# Mutational analysis of a minibinder against a Bacteroidota FAD-binding protein

The target is an FAD-binding FR-type domain-containing protein from Bacteroidota.

Target sequence: MPKTPKWMADAFEALFSGSYHPVQVTYTEMLTKTFKKVRFEGDLSKIKKHFSAGNIIEFRVSDTQFRHYTPSYFNQEKGVCEVLFYVHNQGVGSKWVEQLKVGDNYKLIGPGGKTALRTDVDFHFIFGDETSLGLMECLTREIPENYYCLAELDDKNLNIADELDFEIETCKKSTINKAQYAIEKTKEFLNNYQGNKENIAFYLTGNAKSIANLRNTLTKLGINQKTQIQTEPYWVEGKQGL

Starting minibinder sequence: DDKKKKKLEKKMKKLLEKAKKELKKHGDDDEDEFDLFRPYRDLMYFIYDLASSGDFDDAFDEIDDFL

Folding the sequences together gives this model.
Amino acid sequence: MPKTPKWMADAFEALFSGSYHPVQVTYTEMLTKTFKKVRFEGDLSKIKKHFSAGNIIEFRVSDTQFRHYTPSYFNQEKGVCEVLFYVHNQGVGSKWVEQLKVGDNYKLIGPGGKTALRTDVDFHFIFGDETSLGLMECLTREIPENYYCLAELDDKNLNIADELDFEIETCKKSTINKAQYAIEKTKEFLNNYQGNKENIAFYLTGNAKSIANLRNTLTKLGINQKTQIQTEPYWVEGKQGL
Amino acid sequence: DDKKKKKLEKKMKKLLEKAKKELKKHGDDDEDEFDLFRPYRDLMYFIYDLASSGDFDDAFDEIDDFL
């Protein structure tokens, strides 16, 4: 059970108040039935860590629970953070997202985490699912042409592609062999890639088991896990959050 | 078992006090505060998950090993 007692969550907020930044919801839009774009604004200029595309933030989504997200847009100087939320109607996080409305006040926690845009490579391979589209937008804003985004999406969510400002390739999810179809697409990509495969950065995000399976395939194909692969698991089956 | 839950709460408060002390040791560098507190919170999630599964002895051992 990924929960913290309320007294402990309150104590964390008090202890680490320097990482809790007041923000207000200033814009919301349902881009499709399952994707909600939300803009948060506040004074973010005092955050000492500069945001790097791919970094995460958190929200306390209940008295007892936290969820982390990758902003689709983050500007510390202007005090603006945008998140593209996947609304799947399951659990505390999705319920919290559904209730977000203009004028609501929250505390943005972070930014932080290990995932960040690589600037020392020739090409970017970005994998994920519905939970990853914000990360894909954030990264591709910094990468004009040298990227490949691969998203395993449920059929009901395919219409989000028309709303995105970046190119994605989609594939089906597999319930038996997690990431099976993404692995097939990845092998096609690598077979057709004309550049130096050692200079590709891989960002594997979304479902933890999909990430593990794709990472294992990449390493068997000669991709160096330590120097080329970053992972950001957002969820796993049977857990309420990561 | 209310007795074990109360013991767990007591030990978790000690863990939180240790986290406060460790943060103070790095205290003038606020830029990594988020990355500093997440491991403590993740450890506490893990410990509560052990206790929720009925593994209180394992949960107490994890706290005591950290302390």
């Amino acid at each position: 059970m990924p929960k913290t007692p309320k007294w402990m969550a309150d104590a964390f907020e008090a202890l680490f108040s320097g990482s809790y930044h007041p923000v207000q919801v200033t814009y919301t839009e349902m881009l499709t039935k399952t994707f909600k774009k939300v803009r948060f604004e506040g004074d973010l200029s005092k955050i000492k860590k500069h945001f790097s595309a791919g970094n995460i933030i958190e929200f306390r989504v209940s008295d007892t629970q936290f969820r982390h997200y990758t902003p689709s847009y983050f500007n510390q100087e202007k005090g603006v953070c945008e998140v593209l939320f996947y609304v799947h109607n399951q659990g505390v996080g999705s319920k919290w997202v559904e209730q977000l409305k203009v004028g609501d006040n929250y505390k943005l926690i972070g930014p932080g985490g290990k995932t960040a845009l690589r600037t020392d490579v020739d090409f970017h391979f970005i994998f994920g699912d519905e939970t990853s589209l914000g990360l894909m937008e954030c990264l591709t804003r910094e990468i004009p042409e040298n990227y490949y985004c691969l998203a395993e999406l449920d059929d009901k969510n395919l219409n989000i592609a028309d709303e995105l400002d970046f190119e994605i390739e989609t594939c089906k999810k597999s319930t038996i062999n997690k990431a099976q179809y993404a692995i097939e697409k990845t092998k096609e990509f690598l077979n057709n890639y004309q550049g130096n495969k050692e200079n590709i950065a891989f960002y594997l995000t979304g479902n933890a088991k999909s990430i593990a399976n794709l990472r294992n395939t990449l390493t068997k194909l000669g991709i160096n896990q330590k120097t080329q692969i970053q992972t950001e698991p957002y969820w796993v089956e049977g857990k309420q959050g990561l | 078992d209310d007795k074990k839950k109360k013991k767990l709460e007591k030990k978790m408060k000690k863990l939180l006090e240790k986290a406060k002390k460790e943060l103070k040791k790095h205290g003038d560098d606020d830029e990594d505060e988020f990355d500093l507190f997440r491991p403590y919170r993740d450890l506490m999630y893990f410990i509560y998950d052990l206790a929720s599964s009925g593994d209180f002895d394992d949960a107490f051992d994890e706290i005591d090993d950290f302390l």

All structures and binding effects described here are computed predictions, not experimental measurements.

(1) When D35N and F37P are introduced into the starting design, which is the initial template, predicted binding weakens. In the template's second helix, D35 hydrogen-bonds to the backbone of target G113, and F37 lies against target F16. The mutant cannot be placed reliably on the target. Proline removes an aromatic ring and probably distorts the helix, but its effect cannot be separated from the loss of charge at position 35.

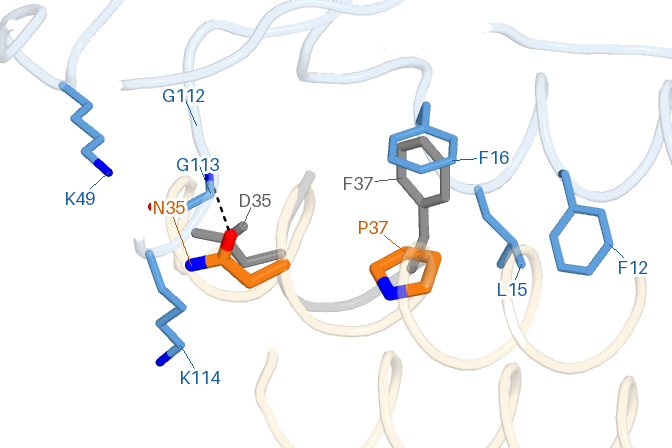
D35N and F37P near target F12, F16, G112 and G113, with old side chains in gray, new ones in orange and target residues in blue. These views use one predicted model apiece and draw its polar contacts as dashes; only those that persist from model to model count as bonds in the text.

(2) With K20L and D32W, the modelled association seems to hold, and the template is retained. Binder L20 keeps the lysine's contact with target L15 and also reaches target F16. Binder D32 only grazes target K49, and W32 finds no lasting partner. Elsewhere, binder M12 loses target M8, so the added hydrophobic contact may be offset.

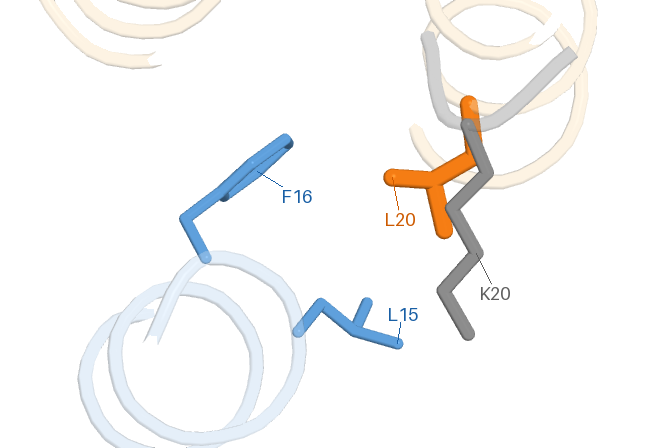
K20L beside target L15 and F16.

(3) The mutant carrying K5Q, E22L and D30G is predicted to bind about as strongly as the template, which is kept. Binder K5 and E22, in the first helix, have no persistent target contacts to lose. Loop residue D30 forms a salt bridge with target K48, which glycine cannot do. That bridge may be dispensable, although the mutant's binding geometry is too uncertain to confirm this.

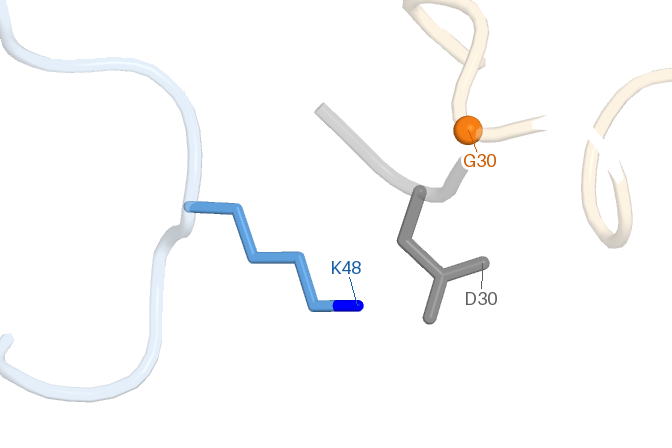
D30G near target K48, with the mutant overlaid on the template's pose.

(4) With F34K and F37D in place, affinity is expected to decrease. Template F34 sits against target I56, E58, I109 and the G110–G112 loop, while F37 meets target F16. No dependable bound arrangement emerges for the mutant. A likely reason is the cost of stripping water from charged groups at largely nonpolar sites, though the share of each mutation is unknown.

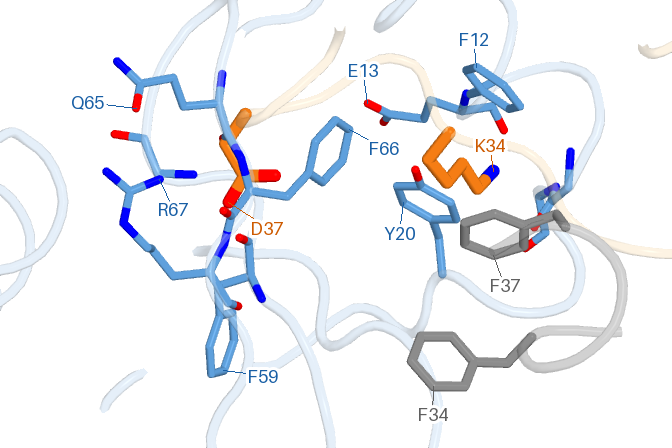
F34K and F37D overlaid on the template's pose, with target residues including F12, F16, Y20 and F66.

(5) Per the model, binding after M12W and M44Y moves neither up nor down appreciably. Binder W12 retains target W7 and M8, adding F12 and a hydrogen bond to the M8 backbone. Binder Y44 keeps target M8 but exchanges F12 for A9 and T64, hydrogen-bonding to the latter's backbone. The binder shifts, gaining other contacts while its D35 loses the bond to target G113. The larger rings appear to rearrange the interface without net benefit, and neither is adopted.

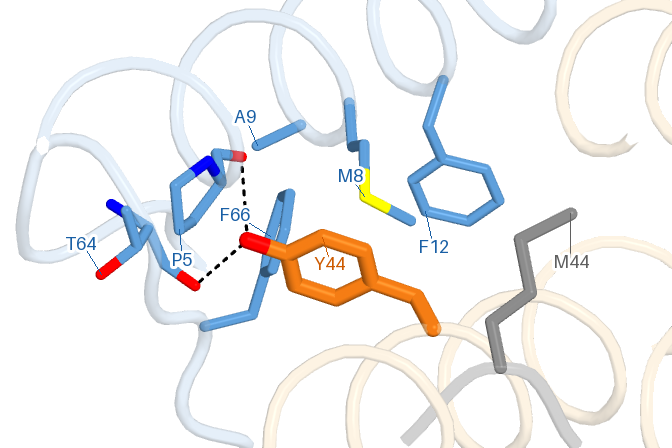
M44Y among target M8, A9, F12 and T64.

(6) With K6A present, the binder's predicted hold on the target stays about the same. Neither lysine nor alanine at this first-helix position engages the target consistently, which plausibly explains the tolerance. The template is unchanged.

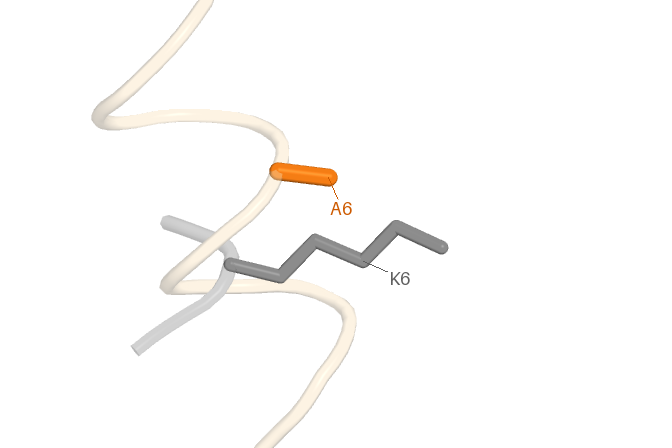
K6A, with no target residue near enough to be drawn.

(7) When K13E, E31K and F34I are introduced, computed binding is left essentially unchanged, and the template stays. Binder position 13 gives up target W7, and position 31 leaves target K48 and K49, perhaps through charge repulsion. Binder I34 keeps target I56, G110 and G112 and gains I57, but loses E58, I109 and P111. An aliphatic side chain thus seems workable here, although new contacts elsewhere, such as binder L16 with target M8, may compensate.

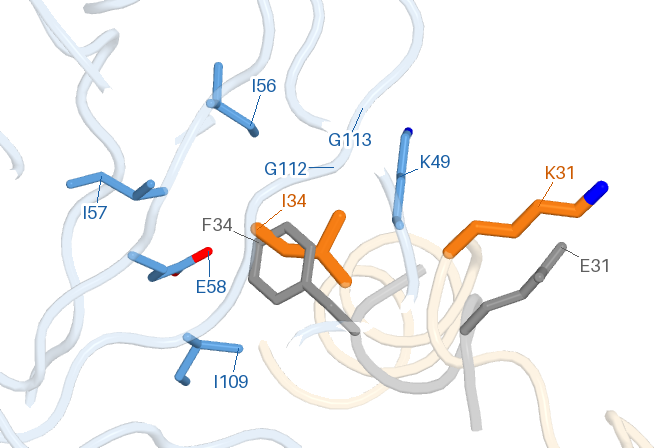
F34I and E31K with target K49, I56, I57, I109 and G112.

(8) With F34V, M44R and Y48S, the predicted association seems to deteriorate. In the template, F34 covers the surface around target I56 and I109, M44 touches target M8 and F12, and Y48 rests on target P5. The mutant's placement is unresolved. Shrinking both aromatic residues and putting a charge between them probably erodes nonpolar packing along the second helix, but no single mutation can be blamed.

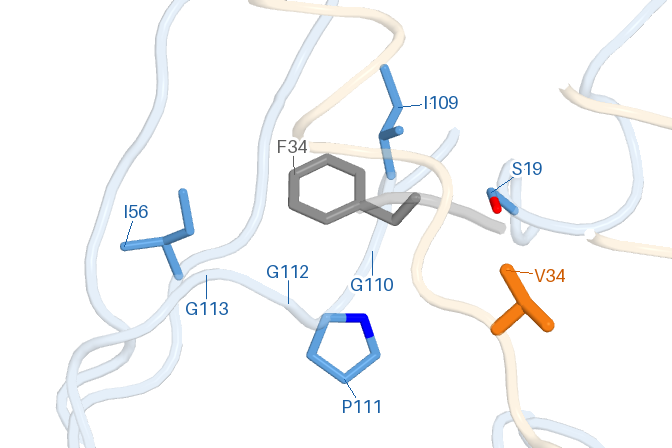
F34V superimposed on the template's pose, near target I56, I109 and G110–G113.

(9) The R41W mutant is modelled as binding about as strongly as the template and is not carried forward. Binder R41 contacts target F12 and forms a salt bridge with target E58. Tryptophan forfeits the bridge and lies against target M8, F12 and F66, while binder D49 gains a salt bridge to target K239. These gains may balance the lost charge pair and the withdrawal of binder L16 and M44 from target F12.

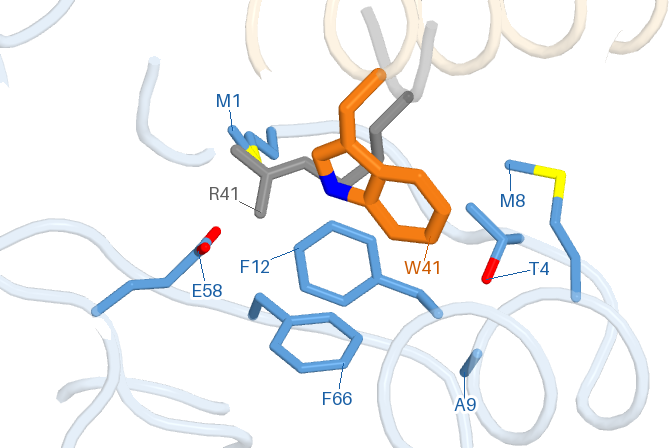
R41W with target M8, F12, E58 and F66.

(10) Given E9S and M44G, predicted affinity stays roughly level, and the template remains. Binder E9 leans on target W7, which the shorter serine only brushes. Glycine at position 44 abandons the methionine's contacts with target M8 and F12, and binder E33 loses a hydrogen bond to target S19. The contacts do not explain the neutral result, which suggests that the long methionine contributes little overall.

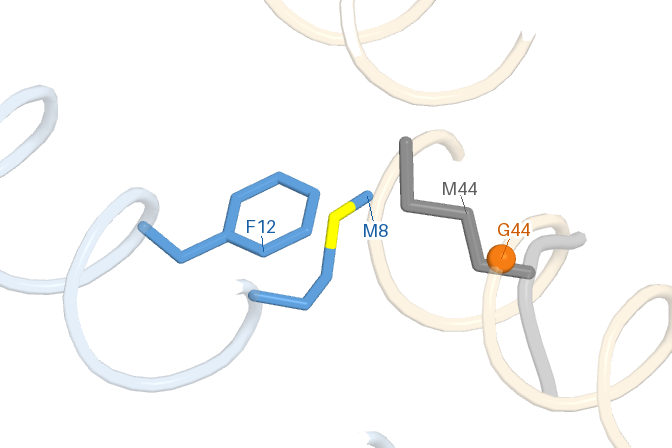
M44G opposite target M8 and F12.

(11) Per the model, binding after D28K, D29G and Y45F moves upward, and this mutant becomes the template. In the binder loop, D28 only skims target K48, whereas K28 hydrogen-bonds to target S17 and contacts G18. Binder G29 comes lightly against target G18 and K48, where D29 has no stable partner. Binder F45 turns the tyrosine's glancing contacts into packing against target M1–T4 and F66, and binder E33 gains a hydrogen bond to the target G18 backbone. A less acidic, more flexible loop and removal of the ring hydroxyl may each contribute.

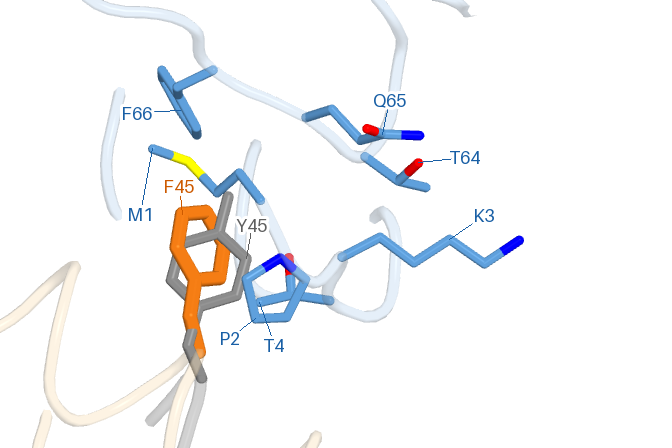
Y45F beside target M1–T4 and F66.

(12) Provided G29E and R41F are present, the binder's hold is predicted to loosen. Binder E29 loses the glycine's light contacts. Binder F41 keeps target M1 and F66 and adds F12 and F16, but lies against target E58 without the arginine's balancing charge. Binder E33 also loses its bond to target G18. Since tryptophan at position 41 is tolerated in the earlier template, the missing salt bridge is an incomplete explanation, and the loop mutation may matter too.

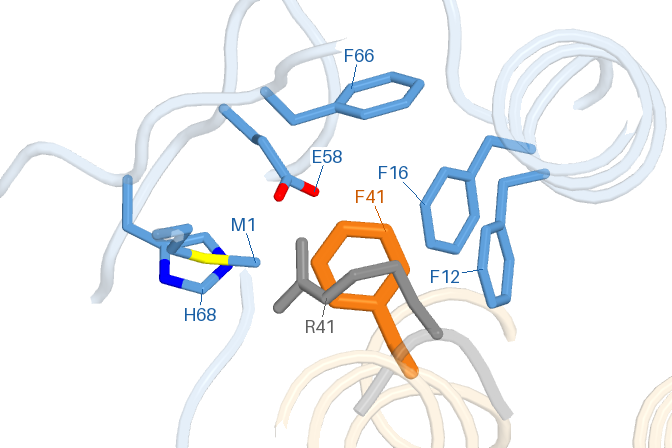
R41F among target M1, F12, F16, E58 and F66.

(13) When L16S, L23Y and E31L are introduced, predicted binding is greatly weakened. Template L16 fits against target W7, A11 and F12, L23 against target L15 and F16, and E31 beside target K48 and K49. The mutant has no well-defined bound position. Serine probably leaves a hydrophobic patch uncovered, tyrosine may crowd its site, and leucine removes an acid near the lysines, but these effects are not separated.

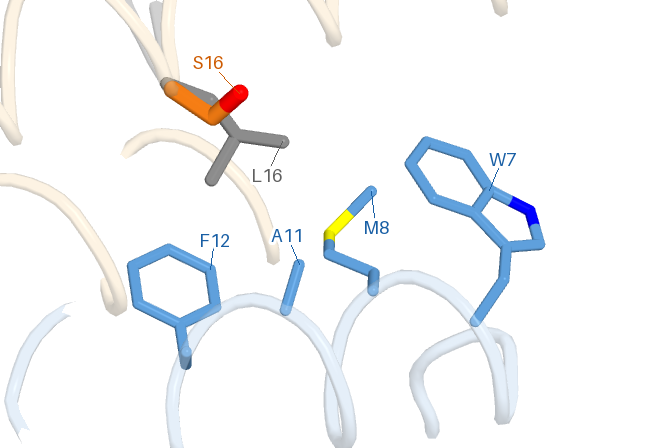
L16S facing target W7, M8, A11 and F12.

(14) With E33R and M44F, the computed association seems to deteriorate. Template E33 hydrogen-bonds to the backbone of target G18 and S19 and to the S19 side chain, while M44 contacts target M8 and F12. The mutant's own contacts cannot be assigned with confidence. Arginine is a poor substitute for a hydrogen-bond acceptor, which could account for the loss, although the rigid phenylalanine may also play a part.

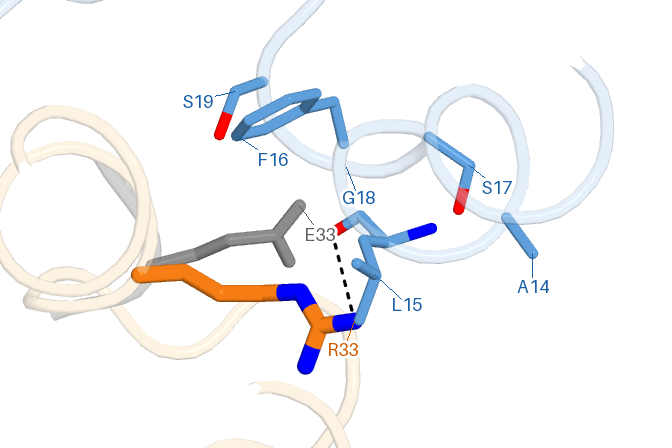
E33R near target F16, S17, G18 and S19.

(15) The mutant with L23M and K28S is predicted to bind more weakly than the template. Binder M23 keeps target F16 but loses L15. The short S28 no longer hydrogen-bonds to target S17 and makes only faint contact with target G18 and K48. Binder E33 again loses its bond to target G18, suggesting that the pair of mutations loosens the fit at this end of the target helix.

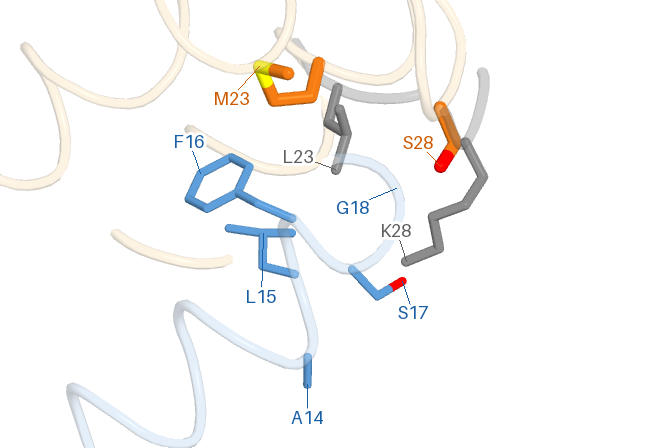
K28S and L23M alongside target L15, F16, S17 and G18.

(16) With R41K and F45E in place, affinity is expected to increase, and both pass into the template. Binder K41 preserves the salt bridge to target E58 and the contact with F66, exchanging target M1 for F12. Binder E45 leaves the target's N-terminal residues to lie against target Q65 and F66, hydrogen-bond to the F66 backbone and form a salt bridge with R67. These polar interactions could explain the gain, but neither mutation is tested alone.

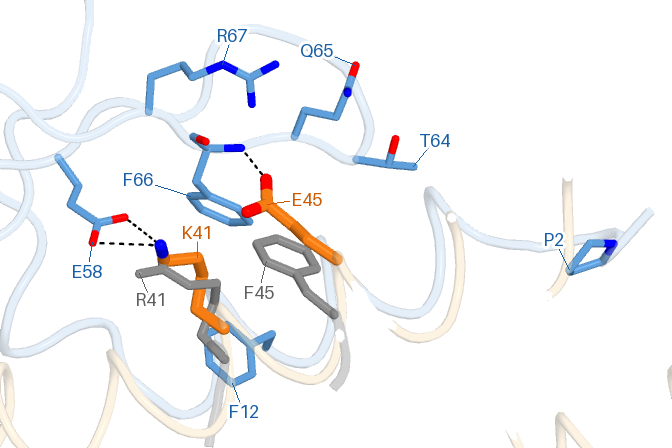
F45E and R41K with target F12, E58, Q65, F66 and R67.

(17) Per the model, binding after S53D moves downward. Binder S53, in the second helix, has no regular target partner, whereas D53 forms a salt bridge with target K239. Binder D35 also pairs with target K49, but binder L16 loses target M8 and F12. The new charge pairs, probably exposed to water, may be worth less than the lost hydrophobic packing.

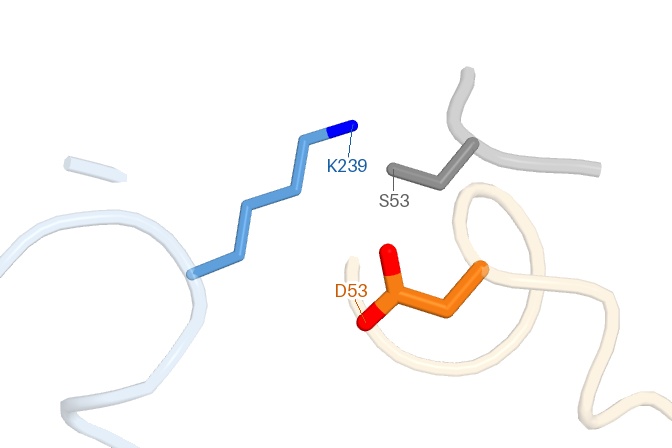
S53D beside target K239.

(18) Provided M44A is present, the binder's hold is predicted to tighten greatly, and the mutation is kept. Template M44 contacts target M8 and F66, whereas alanine sits against target M8 and F12. Binder L16 gains target W7 and A11, and binder R38 packs against target E58, although some contacts lapse, including the hydrogen bond from binder E33 to the target S19 side chain. Alanine may let the helices seat more closely while supplying the nonpolar contact and helix stability that glycine lacks.

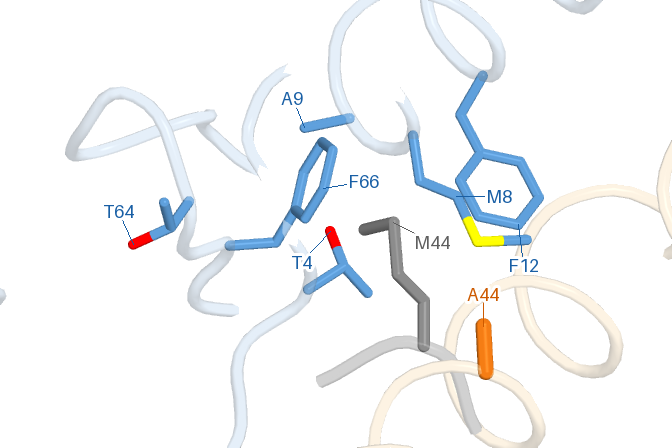
M44A among target M8, F12 and F66.

The best design is mutant 18, which differs from the start by D28K, D29G, R41K, M44A and Y45E (by way of F45). Its complex is modelled with confidence, and its predicted binding is far stronger than that of the starting design.

Final sequence: DDKKKKKLEKKMKKLLEKAKKELKKHGKGDEDEFDLFRPYKDLAEFIYDLASSGDFDDAFDEIDDFL

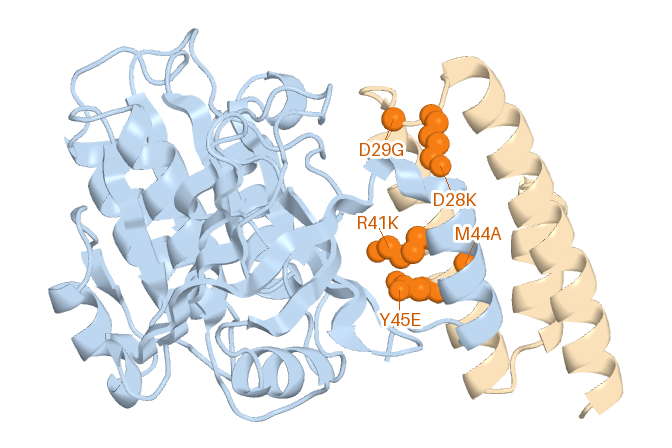
The final complex, with the target in pale blue, the binder in pale orange and side chains that differ from the start as orange spheres.

Overall, the predictions favor a binder that covers the hydrophobic helix face formed by target W7, M8, A11, F12, L15 and F16. Nonpolar binder residues M12, L16, L23 and F37 serve this role, while F34 covers target I56, I109 and the adjoining loop, where isoleucine also appears tolerable. The clearest single preference is for alanine over methionine at binder position 44. Size alone does not explain it, since earlier mutants containing glycine or tyrosine there are both neutral.

Around this core, the predictions favor matched polar groups: lysine at binder position 28 for target S17, a flexible glycine next to it, an acceptor at position 33 for the backbone of target G18 and S19, and basic residues at positions 38 and 41 for target E58, although position 41 also accepts tryptophan. Glutamate at binder position 45 is favored together with K41, but in the final complex it lies against target P2–T4, so its bridge to target R67 does not appear essential.

The changes to avoid, inferred mostly from combined mutations, are charges at binder positions 34 and 37, proline within the second helix, a small polar residue at position 16 and charge reversal at position 33. The predictions also disfavor adding peripheral salt bridges at the expense of hydrophobic packing, as with S53D.